The target is a pentapeptide repeat-containing protein. Its binding site is a stretch of loops flanked by helices, where hydrophobic side chains lie among lysines and arginines.

Target sequence: MMKMMLKSGIFPSILTVFENRAGLITLKICLKRIDSWPSLTRVVHTLTHVPPSEELMSDQDDSPVPIDWSFQSKIDQDLRDSDLQNANLRRAILDGSNLKGSNLSGADLRNASLVGTDLMKCALDGADLRGARLTKAKLNLSNFQDAKLDGADLRGVRGRYAIWRRANWWDAKMNDDLRKALSKKWPKPE

Starting minibinder, 85 residues: MSSINLLRFVKLILINLPESEAGDEGVGPEPIDPEVDRQFIEKGKKVANKFKEVVKSKGENAEKLIEELKKEAEKLSKFIDKNID

Predicted complex (target, then binder):
């Protein structure tokens, strides 16, 4: 069906869908799903080029086993722009490492050590951080939406422009200034 | 910056802009410098607007617009690295 529609030229592209509705609202809906898209490069290619049947099959073949760094020591390493989506990082030691710009969405970080780690511009939405040590980490422009934070240690973090929506920050250890800011912006549910 | 990393960065910026319907402004322990915040929002809006142009485009102009989006995103990323600790 979809390939036949592409041949006939009636297949609605993502660009066509954006133009057929209030463009900003449609764009925001698609942007809410960016992390769930299997290949954002394919989205851009589809919007700007002839539909790539081979790239569609390539995306179906890109289903690797998630990275497993559990119990590993990666201290003071340059790990910028890593793709660690759904990775197993349980009890990993990442102290002092640079993870700036990395995708940690859905990663298992339970009891990991991230002391002094640079997590600036990281996606951590849906990550499991229970018992993790993030003391003195740089969290600026990080996304913690839906993260699990029970018993996490966030003391000394720098976190301007971090997003905490639906994260249970009240179950974590943190300095009073961050706790006050989070209580105002994302109060604990009743 | 790769196309995938570019789009992830664009998402992080759009979430932090005050006009987003998903609209959670980021929070941190440090006070907000009003001039840094103003420039972040201004540069963020430039990235958002260029991304809208990329989405609306078709054909070869889209590749030029993607290059321009990358340049705006890199300017903002450098601004962030210098001014947002």
């Amino acid at each position: 069906m979809m390939k036949m529609m592409l041949k006939s030229g009636i297949f609605p592209s993502i660009l066509t869908v954006f133009e057929n509705r209030a463009g900003l609202i449609t764009l925001k809906i698609c942007l809410k799903r960016i992390d769930s898209w299997p290949s954002l490069t394919r989205v851009v290619h589809t919007l700007t080029h002839v539909p790539p049947s081979e790239e569609l099959m390539s995306d179906q073949d890109d289903s690797p086993v998630p990275i497993d760094w559990s119990f590993q020591s990666k201290i003071d390493q340059d790990l910028r722009d890593s793709d660690l989506q759904n990775a197993n990082l349980r009890r990993a030691i990442l102290d002092g490492s640079n993870l700036k710009g990395s995708n940690l969405s859905g990663a298992d970080l339970r009891n990991a050590s991230l002391v002094g780690t640079d997590l600036m511009k990281c996606a951590l939405d849906g990550a499991d951080l229970r018992g993790a040590r993030l003391t003195k980490a740089k969290l600026n422009l990080s996304n913690f939406q839906d993260a699990k934070l029970d018993g996490a240690d966030l003391r000394g973090v720098r976190g301007r422009y971090a997003i905490w929506r639906r994260a249970n920050w009240w179950d974590a250890k943190m300095n009073d200034d961050l706790r006050k800011a989070l209580s105002k912006k994302w109060p604990k549910p009743e | 910056m790769s196309s995938i990393n570019l789009l992830r960065f664009v998402k992080l910026i759009l979430i932090n802009l005050p006009e987003s319907e998903a609209g959670d402004e980021g929070v941190g322990p440090e006070p907000i410098d009003p001039e840094v915040d103003r420039q972040f929002i201004e540069k963020g809006k430039k990235v958002a607007n260029k991304f809208k142009e990329v989405v609306k485009s078709k054909g070869e102009n889209a590749e030029k617009l993607i290059e321009e989006l990358k340049k705006e995103a890199e300017k903002l990323s450098k601004f962030i690295d210098k001014n947002i600790d």

The binder meets the site with three helices, its tail and the long loop after helix 1. All structures and effects on binding described here are computed, and none has been tested experimentally. Each round mutates the working design, the best variant so far, and is compared with it. The modeled pose moves in every round, so contacts can also change far from a mutation.

In round 1, Asn16→Ile/Asp85→Lys is expected to improve binding greatly. On helix 1, Asn16 only grazes the target's Leu141, Tyr161 and Ile163, whereas isoleucine packs against them, plausibly a better match for a hydrophobic patch than a polar amide. At the binder's tail, the backbone hydrogen bond of residue 85 moves from target Asn140 to Arg158. Neither mutation is tested alone, and both enter the working design.

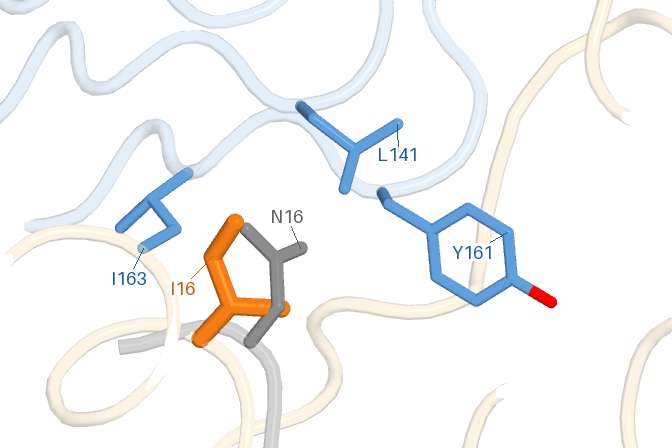
Asn16→Ile, with the old side chain in gray overlaid on the new pose, the new one in orange, and target Leu141, Tyr161 and Ile163 in blue. Throughout, dashed lines are the polar contacts of just the one model drawn; some don't hold up in repeat predictions, and the text doesn't count them.

In round 2, the Ile15→Trp/Ile66→Thr variant's predicted grip on the target is looser than before. Tryptophan on helix 1 rests against target Ile163, which Ile15 only brushes, and position 66 on helix 3 has no lasting target contact either way. These contacts do not explain the loss, and the pair is dropped.

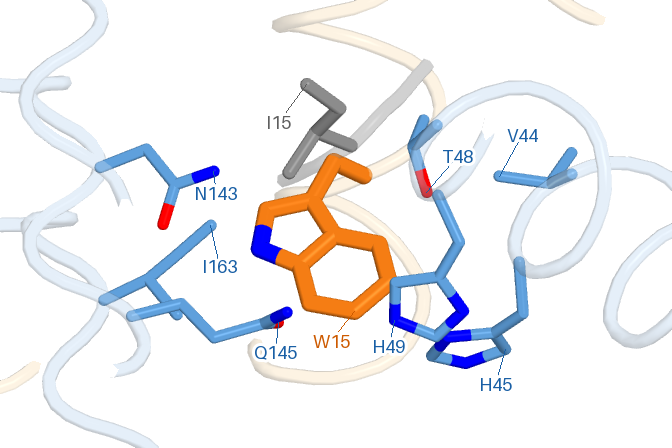
Ile15→Trp among target residues including Asn143, Gln145 and Ile163.

In round 3, under Leu12→Glu/Phe40→Leu, modeled affinity goes down sharply. Leu12 on helix 1 lies against target Lys121. Glutamate instead hydrogen-bonds to target Asn143, but brings its negative charge close to target Asp125. On helix 2, leucine keeps Phe40's contact with target Tyr161 and loses Leu141. Repulsion and thinner packing may both contribute, and neither mutation is kept.

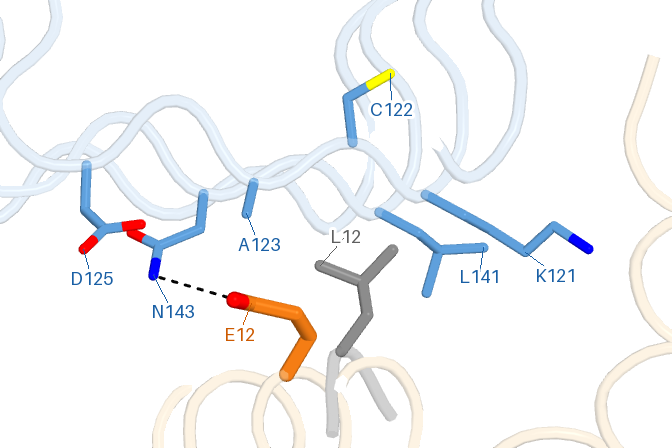
Leu12→Glu near target Lys121, Asp125, Leu141 and Asn143.

In round 4, binding after Asp24→Glu/Phe40→Tyr is predicted to be about the same. In the long loop, glutamate gives up Asp24's salt bridge to target Lys185. Tyr40 covers target Leu141 and Tyr161 as phenylalanine does, suggesting that either ring fits. The working design stays as it is.

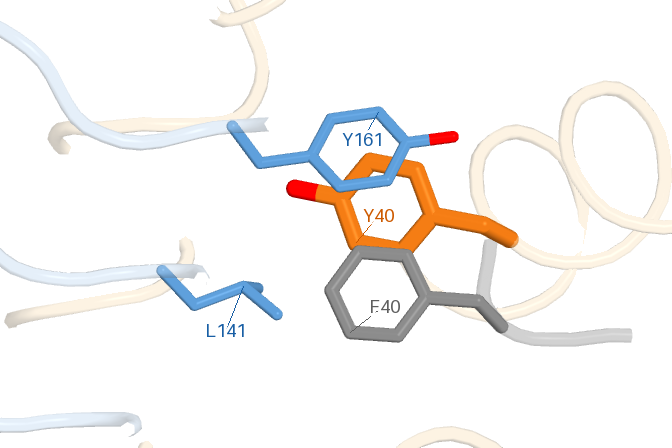
Phe40→Tyr beside target Leu141 and Tyr161.

In round 5, Lys56→Glu/Lys58→Asp is expected to leave binding roughly as is. Neither lysine, on helix 2 and the following loop, holds the target steadily in this model. Glu56 just reaches target Leu6 and Asp58 finds no partner, which may be why the charge reversals matter little. They are not carried forward.

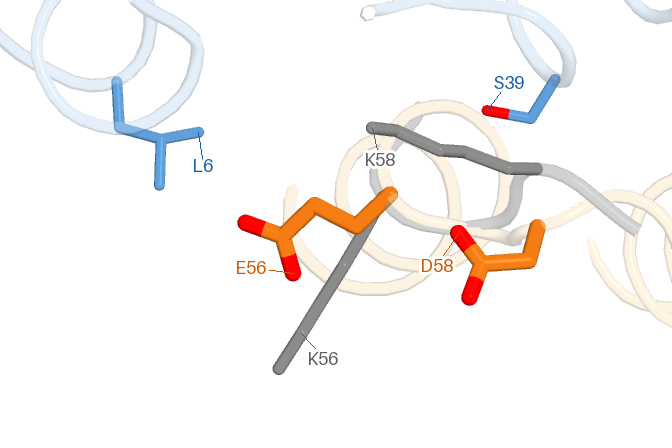
Lys56→Glu/Lys58→Asp with target Leu6 and Ser39.

In round 6, the Asp24→Tyr/Lys56→Leu variant's computed grip is tighter than before. Loop residue 24 trades its salt bridge with target Lys185 for broad packing against Tyr161, Ala162, Lys185 and Trp186, plus a hydrogen bond to the Ala162 backbone. Next door, binder Glu25 gains a salt bridge to target Arg160. Position 56 stays clear of the target, so tyrosine's large ring and polar tip are the likelier cause, though this is not isolated. Both mutations join the working design.

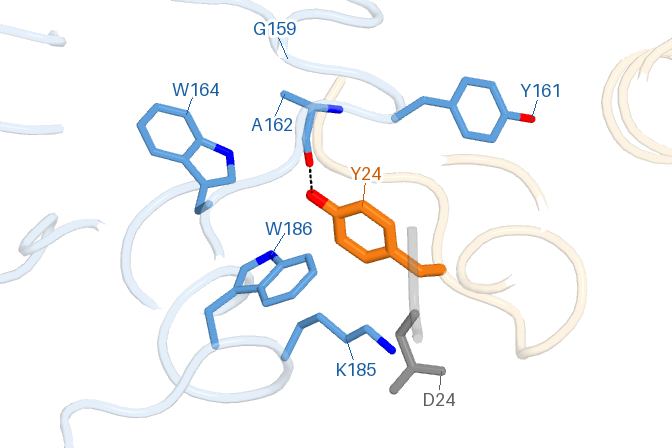
Asp24→Tyr among target Tyr161, Ala162, Lys185 and Trp186.

In round 7, under Gly26→Asp/Ser77→Gln, predicted affinity goes down. Where Gly26 only skims the target, Asp26 forms a salt bridge with its Arg160. However, binder Glu25 loses that same partner, and Tyr24 loses packing against target Ala162 and Trp186. Position 77 on helix 3 hydrogen-bonds to target Lys121 either way. The loop may need glycine's flexibility, and the pair is set aside.

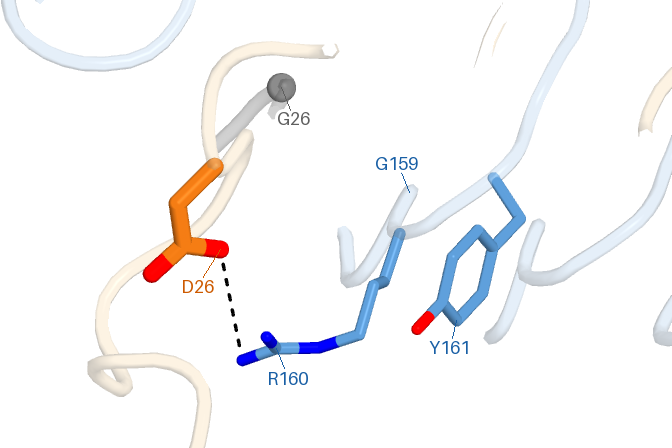
Gly26→Asp alongside target Gly159, Arg160 and Tyr161.

In round 8, modeled binding after Glu19→Lys/Ile80→Leu is much weaker. Glu19 on helix 1 forms salt bridges with target Arg165 and Lys185, while lysine, probably repelled by them, makes no stable contact. On helix 3, Leu80 keeps target Leu141 but loses Ile80's contact with Met120. Neither mutation is kept.

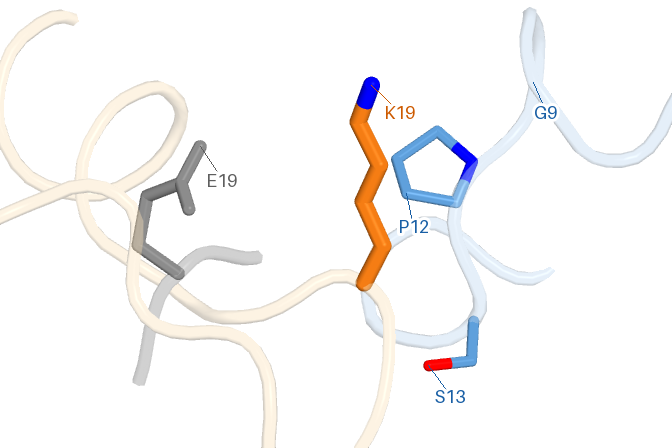
Glu19→Lys with target Gly9, Pro12 and Ser13.

In round 9, Glu30→Leu/Ile32→Ala is expected to weaken binding. Residue 30 loses its backbone hydrogen bond to target Arg160. Ile32 leans on target Arg160 and Tyr161, but the short alanine scarcely reaches the arginine. Both changes seem to loosen the long loop, despite a new salt bridge from binder Asp37 to target Arg160, and the working design stands.

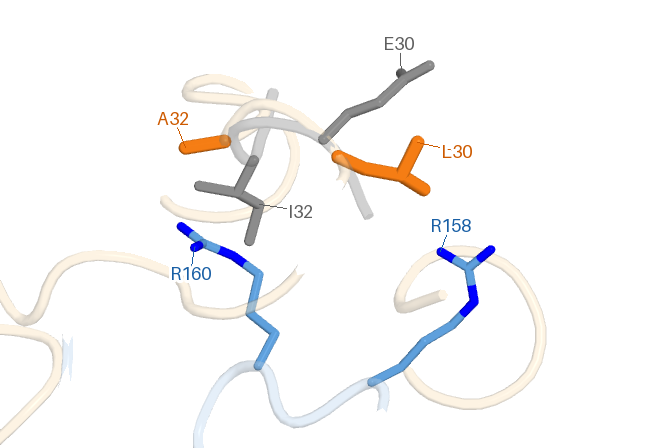
Glu30→Leu/Ile32→Ala near target Arg158 and Arg160.

In round 10, the Leu14→Lys/Lys85→Arg variant's predicted grip is far looser than before. Position 14 on helix 1 has no steady target contact in either model, and residue 85 goes from glancing contacts to a backbone hydrogen bond with target Arg158. The binder adopts a different pose, and these local contacts do not account for the loss. The pair is dropped.

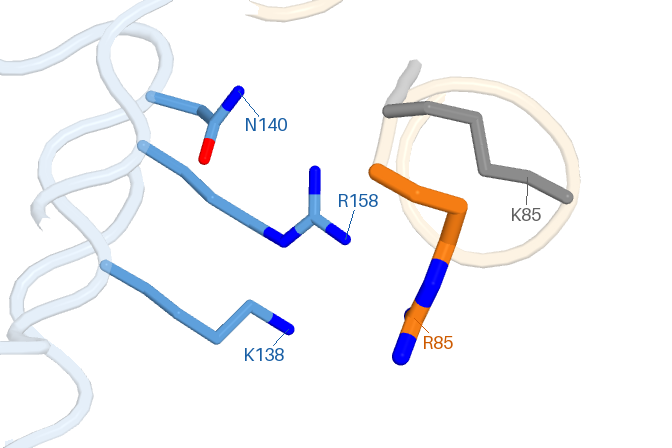
Lys85→Arg beside target Lys138, Asn140 and Arg158.

In round 11, under Phe9→Leu/Pro18→Val, computed affinity falls steeply. Both positions are on helix 1. Phe9 lies against target Lys121, which leucine hardly touches, perhaps because a flat ring better covers lysine's hydrocarbon stem. Neither residue at 18 engages the target, though replacing proline could reshape the helix, and neighboring Glu19 loses its salt bridge to target Lys185. Neither mutation is retained.

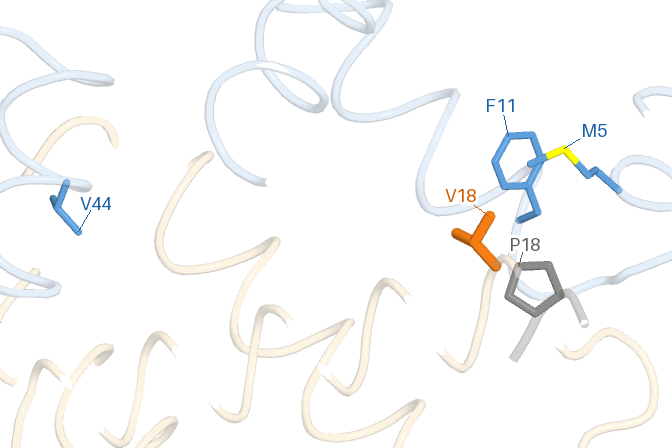
Pro18→Val with target Met5, Phe11 and Val44.

In round 12, binding after Ser3→Leu/Asp37→Gln is predicted to be stronger. Ser3, early in helix 1, has no regular partner, whereas leucine packs against target Val44. On helix 2, Gln37 gives up Asp37's hydrogen bond to target Tyr161, and in the loop Val27 gains contact with target Arg158. The added packing may outweigh the lost bond. Both mutations enter the working design.

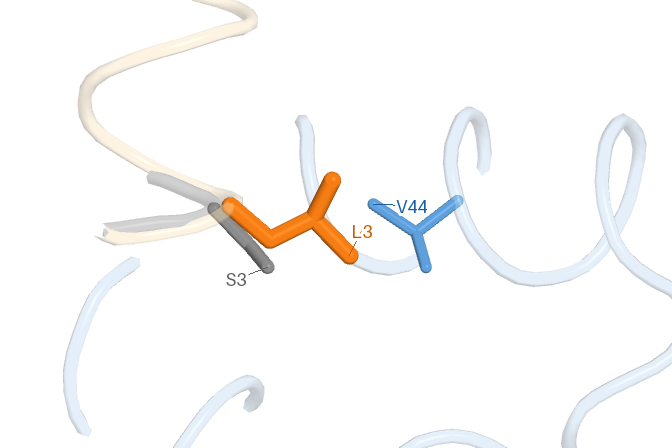
Ser3→Leu beside target Val44.

In round 13, Leu14→Ile/Tyr24→Asp is expected to weaken binding greatly. In the current working design, Leu14 sits against target Leu27 and Leu31, and isoleucine loses that contact. Returning to Asp24 removes tyrosine's packing and its hydrogen bonds to target Ala162 and Trp186. This agrees with round 6, although position 14 may share the blame. The pair is rejected.

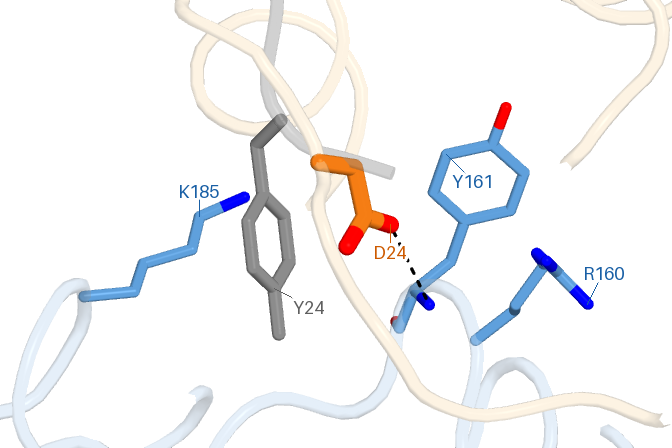
Tyr24→Asp near target Arg160, Tyr161 and Lys185.

In round 14, the Glu19→Ile/Phe40→Leu variant's modeled grip is much looser than before. Ile19 nestles against target Lys185 and Trp186 but cannot replace glutamate's salt bridges to Arg165 and Lys185. Leu40 again lets go of target Leu141. Together with rounds 3 and 8, this suggests a preference for an acid at 19 and a ring at 40, which the working design retains.

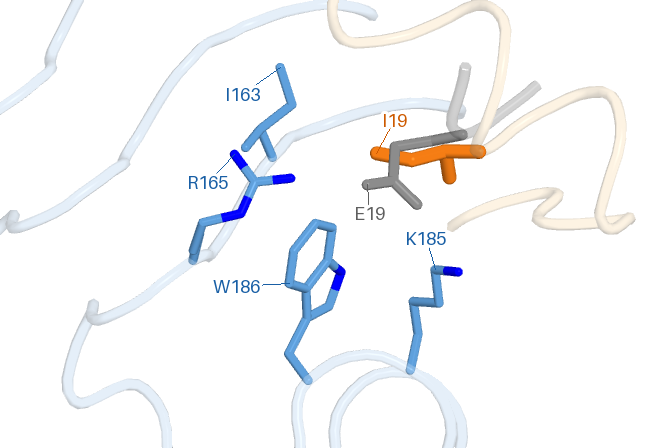
Glu19→Ile among target Ile163, Arg165, Lys185 and Trp186.

In round 15, under Ile32→Leu/Lys58→Phe, predicted affinity goes down. Leu32 contacts target Arg160 and Tyr161 just as isoleucine does. Lys58 now has a backbone hydrogen bond to target His49, which Phe58 lacks. That loss or leucine's different branching could be responsible, but the evidence is thin, since aspartate at 58 is tolerated in round 5. Neither mutation is kept.

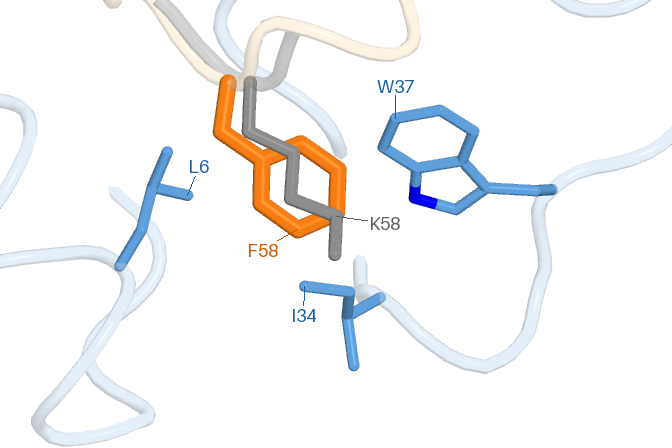
Lys58→Phe with target Leu6, Ile34 and Trp37.

In round 16, computed binding after Ile15→Lys/Pro18→Phe is much weaker. Lys15 keeps isoleucine's contact with target Ile163, reaches Ile34 and hydrogen-bonds to Gln145, while Phe18 newly meets target Phe11. Elsewhere, binder Ser20 leaves target Tyr161, and Tyr24 loses its hydrogen bond to target Trp186. Placing a charge among hydrophobic residues, or removing proline as in round 11, may cost more than the new contacts repay. The pair is dropped.

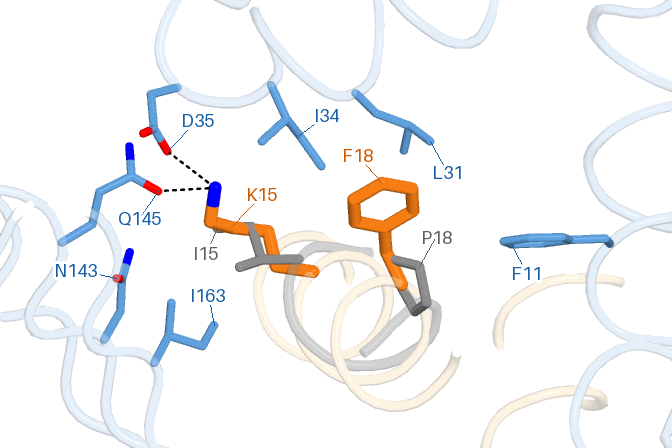
Ile15→Lys/Pro18→Phe among target residues including Phe11, Ile34, Gln145 and Ile163.

The best design overall comes from round 12. It carries Ser3→Leu/Asn16→Ile/Asp24→Tyr/Asp37→Gln/Lys56→Leu/Asp85→Lys and is predicted to bind far better than the start, with a confidently modeled interface.

Final sequence: MSLINLLRFVKLILIILPESEAGYEGVGPEPIDPEVQRQFIEKGKKVANKFKEVVLSKGENAEKLIEELKKEAEKLSKFIDKNIK

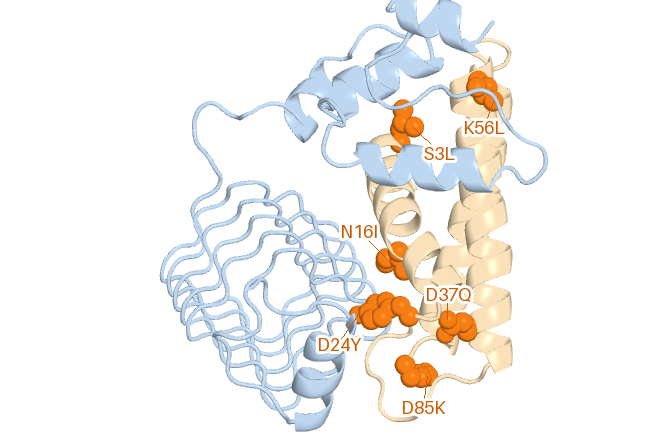
The final complex, with the target in pale blue, the binder in pale orange and side chains that differ from the start as orange spheres.

The predictions favor a binder that covers the target's Leu141, Tyr161 and Ile163 with hydrophobic side chains, here isoleucines at 15, 16, 32, 80 and 84 and an aromatic ring at 40. They also favor tyrosine at binder position 24, combining packing with hydrogen bonds around target Ala162 and Trp186. Along helix 1, Leu3 and Leu7 meet target Val44, Leu14 meets target Leu27 and Leu31, and Phe9 and Leu12 lie against target Lys121.

Around this core, the models favor complementary charges: binder Glu19 for target Arg165 and Lys185, Glu25 for target Arg160, Asp81 for target Lys100 and Lys121, and Arg8 for target Asp83. Because the mutations come in pairs, preferences at single positions remain inferences. With that caution, the predictions argue against charge at binder positions 12, 14 or 15, losing the acid at 19, shrinking the side chains at 9, 24, 32 or 40, and replacing Pro18 or Gly26, even when the substitute makes a new contact.